Q: The target is a GGDEF domain-containing protein from Actinomycetota.

Target sequence: MRGPEASVDSITDSVTGLPDGRVFSVVLDRKIALARRTLKPISIIYFELDEFDSFAPYVREHAMRSTSRVITNTVRESDTVCDLGDGVLVALLDDTSEAGAVWAADRVRNAHTDSPSRDIVTLSAGVACYPSHAMDPTDLLDAAKTACGSAKTHGPGRIEVAIEGDGF

Starting nanobody, numbered sequentially along the chain: EVQLVESGGGLVKPGGSLRLSCAASGFISSILILAWFRQAPGKEREFVSAINRGGSTAYADSVKGRFTISRDNAKNSLYLQMNSLRAEDTAVYYCAALVQITSRHYLAYWGQGTLVTVSS

Modelled complex:
Amino acid sequence: MRGPEASVDSITDSVTGLPDGRVFSVVLDRKIALARRTLKPISIIYFELDEFDSFAPYVREHAMRSTSRVITNTVRESDTVCDLGDGVLVALLDDTSEAGAVWAADRVRNAHTDSPSRDIVTLSAGVACYPSHAMDPTDLLDAAKTACGSAKTHGPGRIEVAIEGDGF
Amino acid sequence: EVQLVESGGGLVKPGGSLRLSCAASGFISSILILAWFRQAPGKEREFVSAINRGGSTAYADSVKGRFTISRDNAKNSLYLQMNSLRAEDTAVYYCAALVQITSRHYLAYWGQGTLVTVSS
């Protein structure tokens, strides 16, 4: 019988060493509450490695390590990066407008794919911003995820921004 | 530039109600969020409630279920309906706006405040 020895290590991904989705959820809740109190914008970038499931395990692991390192080197110390599994990484950018988030996503995408080898994997991204696209944590993450899904549908390696809701 | 003017403050007994208003003028099409903050004597200013351009709302835990934020886009006005008022709701209430100046620059604008006193 497998015991509950799936320990503290189960909240971090062993390949990237980044916090997982449970940690991201807690941090996102806290950051949105702070953004409300300080009347400042905050952005999510939802990254997905294109065709992740089609690659050999070695390629997938290499791509995840490389992408996570590029993301953490691109964002600020105060920003949060998490590994949600299945080729998905997410960044939460403090005091960051839509334009800043798109530029950061583009820098990550370009830096990630500099290798000329067969290990080159393209990266799609969806961007959503508080308060423009959503006011609460779950809706904001869903908006970024939806924008990423749209980016994947329109072609590999694209960055898309969430559609504003029922705005005027 | 955005100008914000609050009104509707006053003296009310515990359990009572008040409705605050905030009139917005200037470059109001650039407003992303309208919010209420409050500051009690000797305390830091704190968030009360906010509403975005699309009508989604947020509330501080201390006011959920008692306060309702709304806006009237035709009148460029923000409202705060405050019910079941308590002594701890006594504060100067400020209207605030988060305004997009450029694609990469945001500014917060503040009103002058309106005093709400809840006295036993």

Every structure and outcome here reflects a computed view of the interface, not a laboratory measurement.

Which way does binding move with the binder swap R104F?

A: Sharply upward, in the prediction. R104, in CDR3, has no steady partner, whereas phenylalanine lies against the target's A99, G100 and W103. This helical patch of small residues beside a tryptophan probably suits a flat, nonpolar ring better than a flexible, charged chain. The binder's Y106 also gains a hydrogen bond to the backbone of target D95. This candidate becomes the baseline.

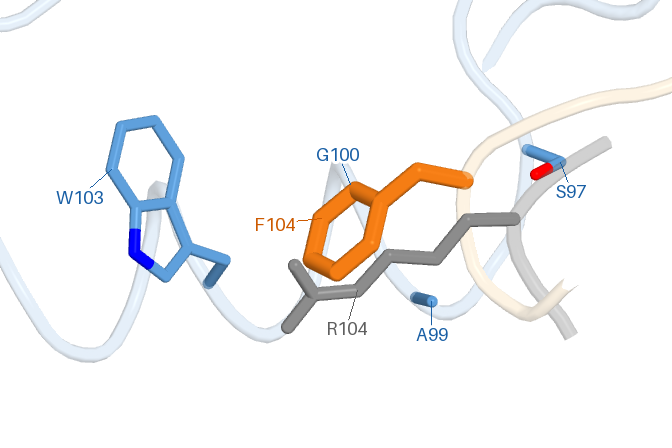
R104F is shown with the old side chain in gray, the new one in orange, and target S97, A99, G100 and W103 in blue. In every panel, a dashed line is a polar contact in that particular model; the description keeps to bonds found in a majority of the models.

Q: How would you characterise Y106T, also in CDR3?

A: Favourable: predicted binding improves. Tyrosine touches target P41 and D95 and hydrogen-bonds to the latter, while threonine keeps only P41. Elsewhere, binder Q100 gains a hydrogen bond to target S97, and binder R53 leaves target G167. The smaller residue may let the loop settle better. Y106T joins the baseline.

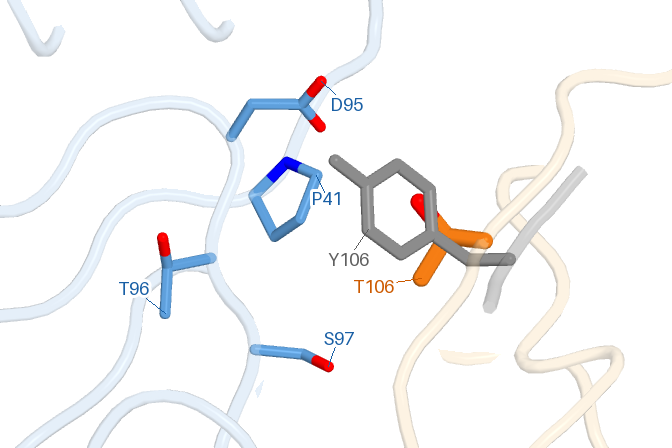
Y106T is shown with target P41, D95, T96 and S97.

Q: Does the nanobody bind better with L98H?

A: No, it is predicted to bind far worse. In the baseline, this CDR3 leucine nestles among target L39, K40, P41 and P131. With histidine, the nanobody cannot be placed reliably. A polar ring is probably a poor match for that largely nonpolar site, and L98 stays.

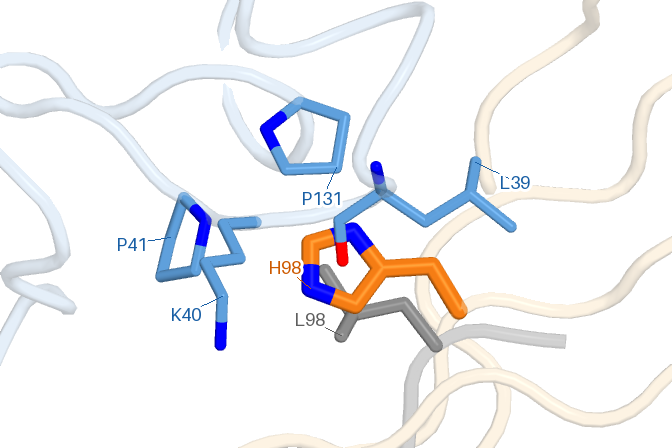
L98H is shown with target L39, K40, P41 and P131.

Q: What do N52R, A96G and S103N together do to recognition?

A: Modelled recognition suffers badly. Binder N52, in CDR2, hydrogen-bonds to the backbone of target P131 and touches M135. In CDR3, A96 only grazes target L39, and S103 grazes target S97 and A99. The candidate has no dependable bound arrangement. Replacing the well-connected asparagine with a long arginine is a plausible cause, but the swaps cannot be separated. None is kept.

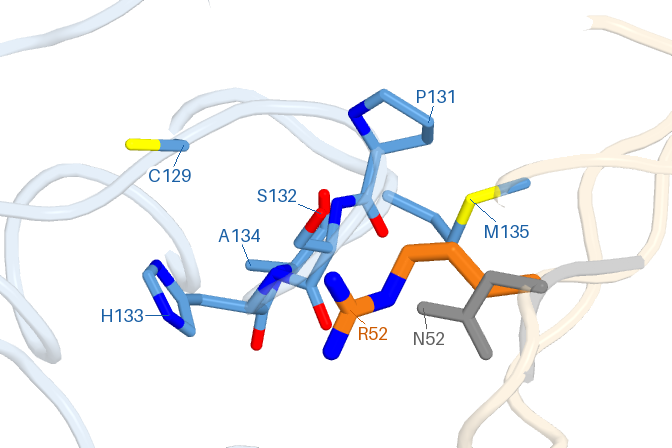
N52R is shown on the earlier design's pose, near target P131, S132, H133 and M135.

Q: In which direction does L34D, in CDR1, take binding?

A: Steeply downward, by prediction. Binder L34 has no consistent target contact, yet aspartate leaves the complex uncertain, so direct contacts do not explain the loss. This position usually faces a nanobody's core, where a charge could disturb the fold. The baseline keeps leucine.

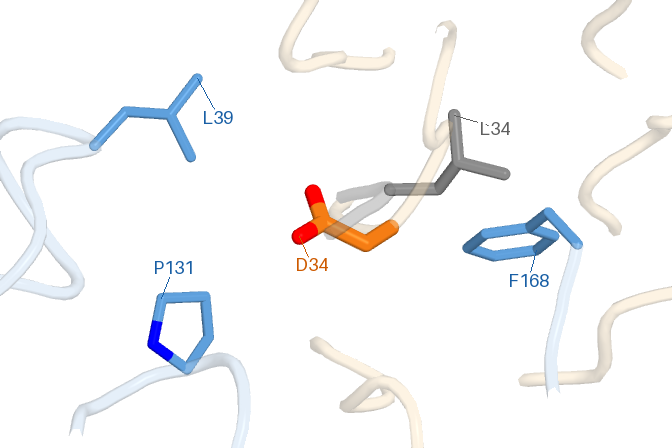
L34D is shown on the earlier design's pose, with target L39, P131 and F168.

Q: What is the combined effect of I33L, S103E and H105D?

A: Favourable, with better computed binding. In CDR1, leucine meets target P131 and M135 just as isoleucine does. In CDR3, E103 rests against target A99, where serine only brushes S97 and A99. Position 105 has no steady partner either way. A better nonpolar fit or the added negative charge might help, but no single swap can take the credit. All three enter the baseline.

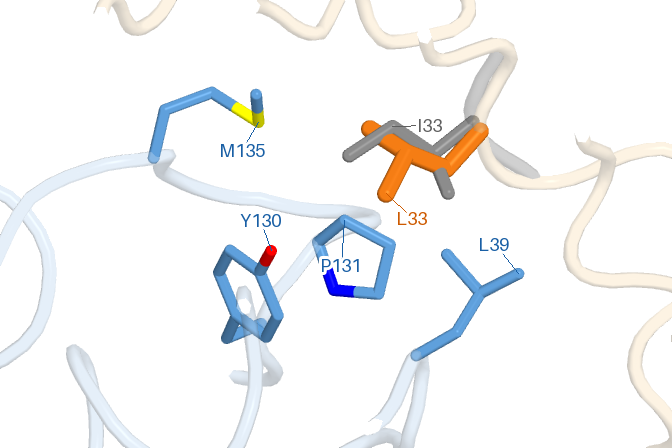
I33L is shown with target L39, Y130, P131 and M135.

Q: Is binding any better with G54L?

A: No, it is expected to be about the same. This CDR2 glycine skims target G165, D166 and G167. Leucine reaches target H133, E164 and G165, and binder R53 regains target G167. That polar loop may offer a greasy side chain little reward. The baseline stands.

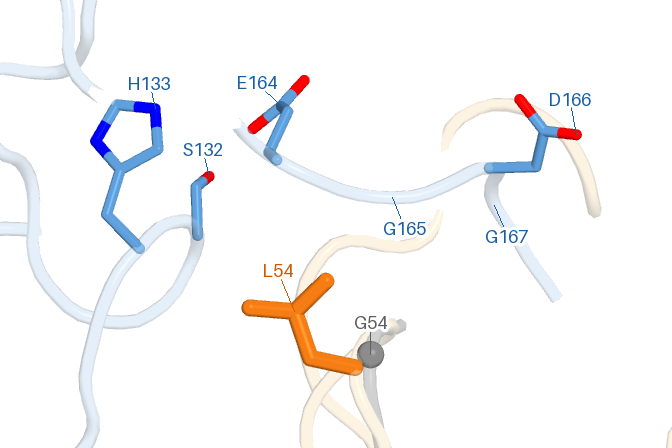
G54L is shown with target H133 and E164 through G167.

Q: Can you help me understand how N52H affects recognition?

A: Predicted recognition suffers greatly. Histidine retains asparagine's contacts with target P131 and M135, including the backbone hydrogen bond, and adds a bond to the S132 backbone and contact with E164. The backbone of binder F104 also bonds to target S97. However, binder R71 and N73 lose target F168, and binder W110 loses target L39. The larger ring may gain local contacts by shifting the nanobody away from its framework contacts. N52 stays.

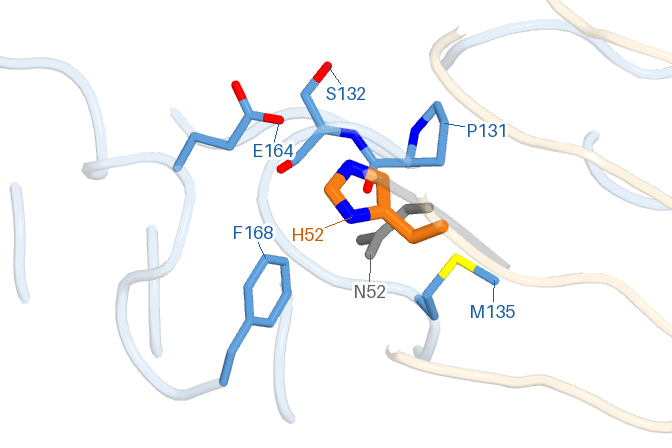
N52H is shown with target P131, S132, M135, E164 and F168.

Q: Does G55N move binding up or down?

A: Neither, in the prediction. This CDR2 glycine only just reaches target D166, and asparagine finds no lasting partner, presumably because it faces solvent. The swap is not carried forward.

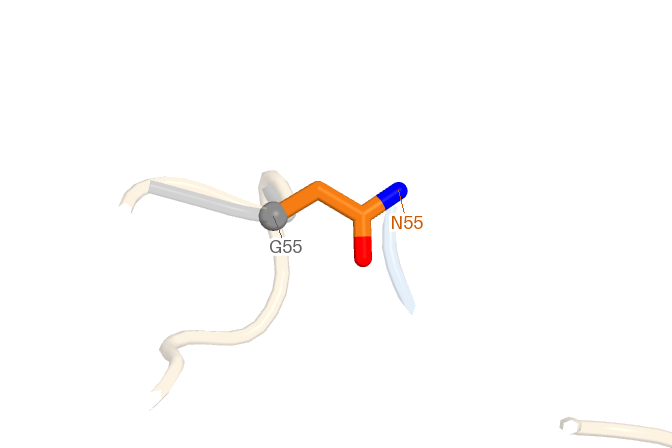
G55N is shown with no target residue close enough to draw.

Q: How would you describe the effect of A108I?

A: Neutral: modelled binding is essentially unaltered. Both side chains meet target L39 from CDR3. Binder L34 picks up target F168, while binder L98 loses target K40 and binder T106 loses target P41. The gains and losses may offset each other, and alanine remains.

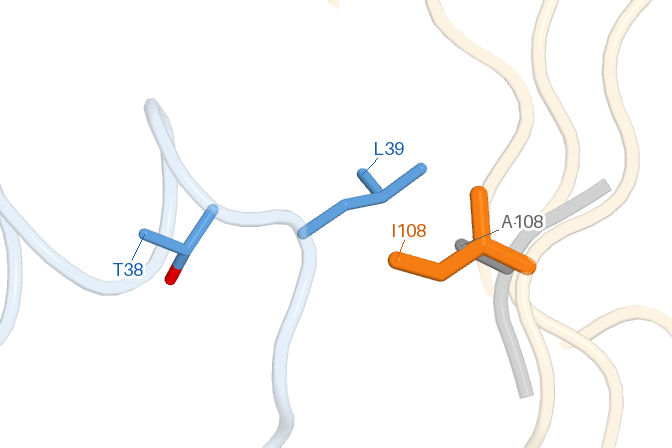
A108I is shown with target T38 and L39.

Q: Does G54R make a better binder?

A: No, predicted binding is about the same. Where glycine only skirts the target loop, arginine hydrogen-bonds to the backbone of target H133 and lies along E164 and G165. As with leucine, the added contacts bring no clear benefit, perhaps because this edge is exposed and flexible. G54 stays.

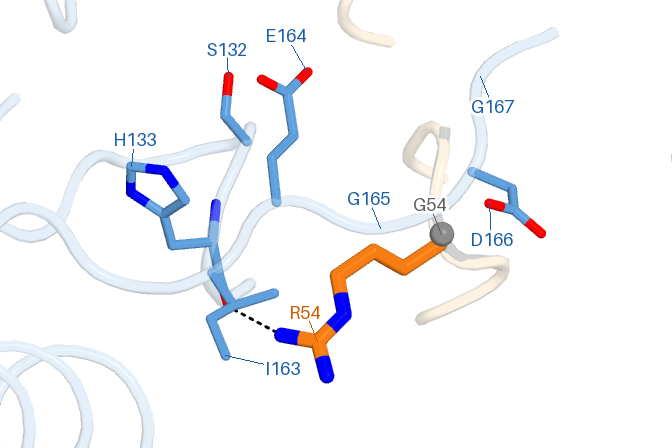
G54R is shown with target residues including H133, E164 and G165.

Q: What happens to recognition with S56Y?

A: It looks essentially the same in the model. Serine, in CDR2, brushes target M135, and tyrosine makes only glancing contact with M135 and G165. The ring seems to find nowhere to bury itself. The baseline is unchanged.

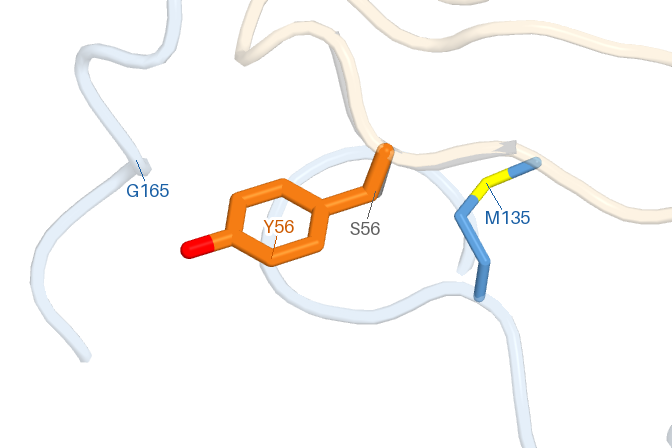
S56Y is shown with target M135 and G165.

Q: Which way does binding go with A108L?

A: Downward: computed binding deteriorates. Leucine keeps alanine's contact with target L39, which binder A35 now meets too. But binder L98 loses target K40 and P41, and binder T106 also loses P41. The neutral A108I candidate preserves the contact between L98 and P41, so leucine's shape may displace CDR3 in a way isoleucine's does not. A108 stays.

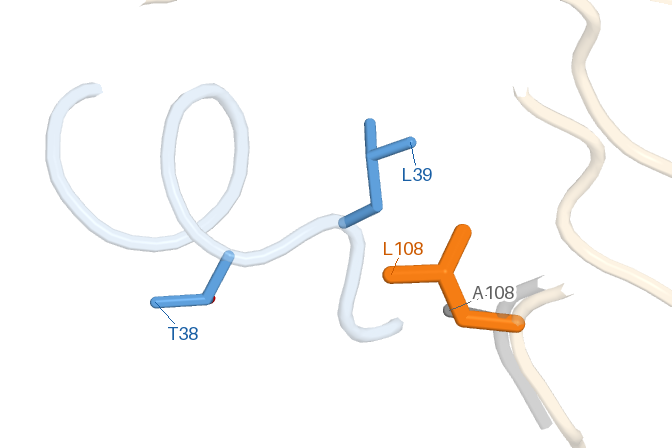
A108L is shown with target T38 and L39.

Q: How would you characterise N52V, F104M and A108I together?

A: Strongly unfavourable for predicted binding. No reliable complex emerges, so the new contacts are unknown. Valine cannot supply asparagine's side-chain hydrogen bond to target P131, and methionine lacks the ring that covers target A99, G100 and W103. A108I, beside target L39, is neutral alone, which casts suspicion on the other two without separating them. The baseline holds.

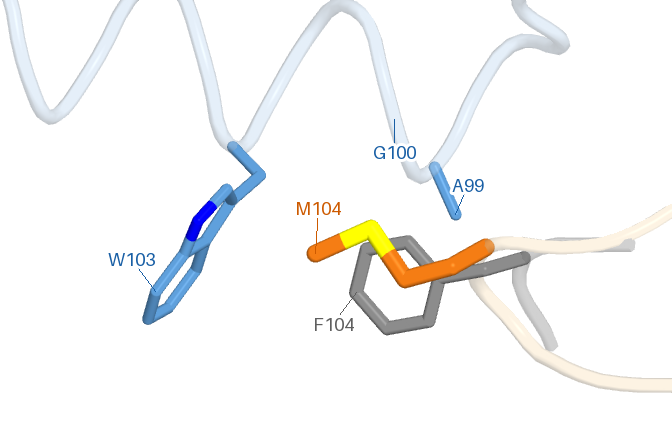
F104M is shown with target A99, G100 and W103.

Q: Does the nanobody bind better with A35Y, Q100M and F104Y?

A: No, far worse, according to the prediction. In CDR1, Y35 presses on target L39, which alanine hardly reaches. M100 touches target S97 but gives up glutamine's hydrogen bond. Y104 keeps target A99 and G100 but loses W103. The backbones of binder E103 and Y104 now bond to target S97, and binder L32 gains target P131, while binder F37 loses target R37. The new contacts apparently fail to make up for the old, though no one swap can be blamed. All three are dropped.

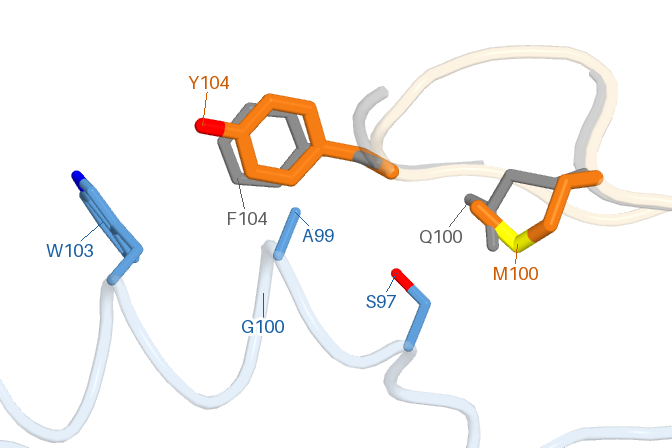
F104Y and Q100M are shown with target S97, A99, G100 and W103.

Q: How does S56I affect recognition?

A: Modelled recognition looks much the same. Isoleucine turns serine's faint touch on target M135 into a fuller contact. The nonpolar pairing is reasonable, but the similar outcome with tyrosine suggests this position contributes little. Serine remains.

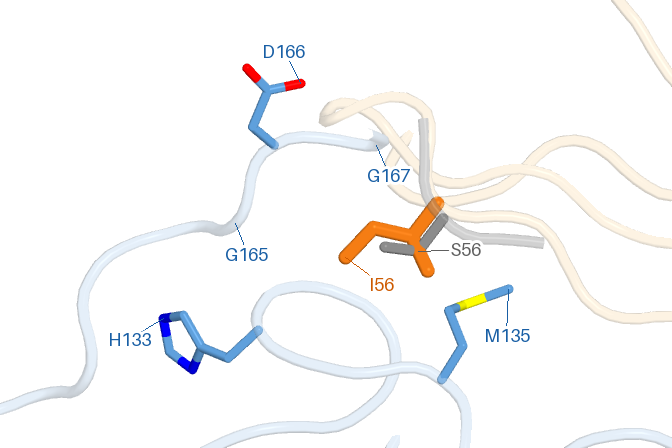
S56I is shown with target H133, M135 and G165 through G167.

Q: Which candidate ranks best overall?

A: The one carrying I33L, S103E, R104F, H105D and Y106T. It has a confidently modelled interface and is predicted to bind far better than the start.

Final sequence: EVQLVESGGGLVKPGGSLRLSCAASGFISSILLLAWFRQAPGKEREFVSAINRGGSTAYADSVKGRFTISRDNAKNSLYLQMNSLRAEDTAVYYCAALVQITEFDTLAYWGQGTLVTVSS

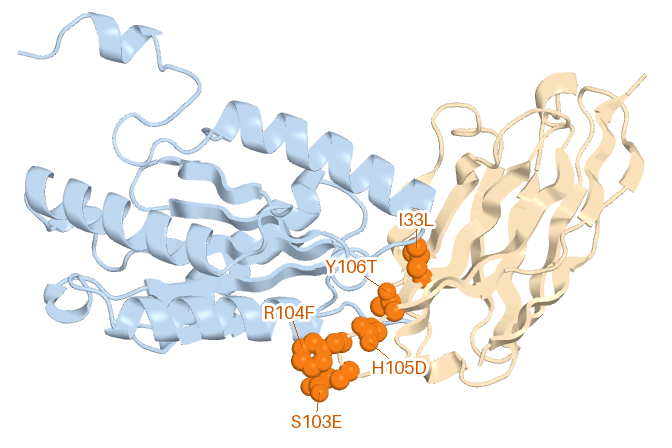
The final complex is shown with the target in pale blue, the binder in pale orange, and side chains that differ from the start as orange spheres.

Q: What does this target want from a binder?

A: The predictions favor well-fitted nonpolar contacts supported by hydrogen bonds. In CDR3, that means phenylalanine at 104 against target A99, G100 and W103, and leucine at 98 among target L39, K40, P41 and P131. Threonine is preferred to tyrosine at 106, beside target P41, and alanine suffices at 108, beside target L39. Binder Q100 bonds to target S97 and binder E103 meets target A99, though neither is varied alone.

Around target P131 and M135, the favored design has nonpolar L33 and a compact N52 that bonds to the target backbone. Nearby, binder R53 forms a salt bridge with target E164. The framework takes part too: binder F37, F47 and W110 cover the target's R36, R37 and L39, binder A58 meets target M135, and binder R71 and N73 meet target F168.

The predictions argue against histidine at binder positions 52 and 98, aspartate at 34 and leucine at 108, and the combinations that replace N52 or F104 also fare poorly. Larger side chains at 54 to 56 bring no expected gain. They favor preserving the fit across CDR3, N52 and the framework over adding contacts at the rim.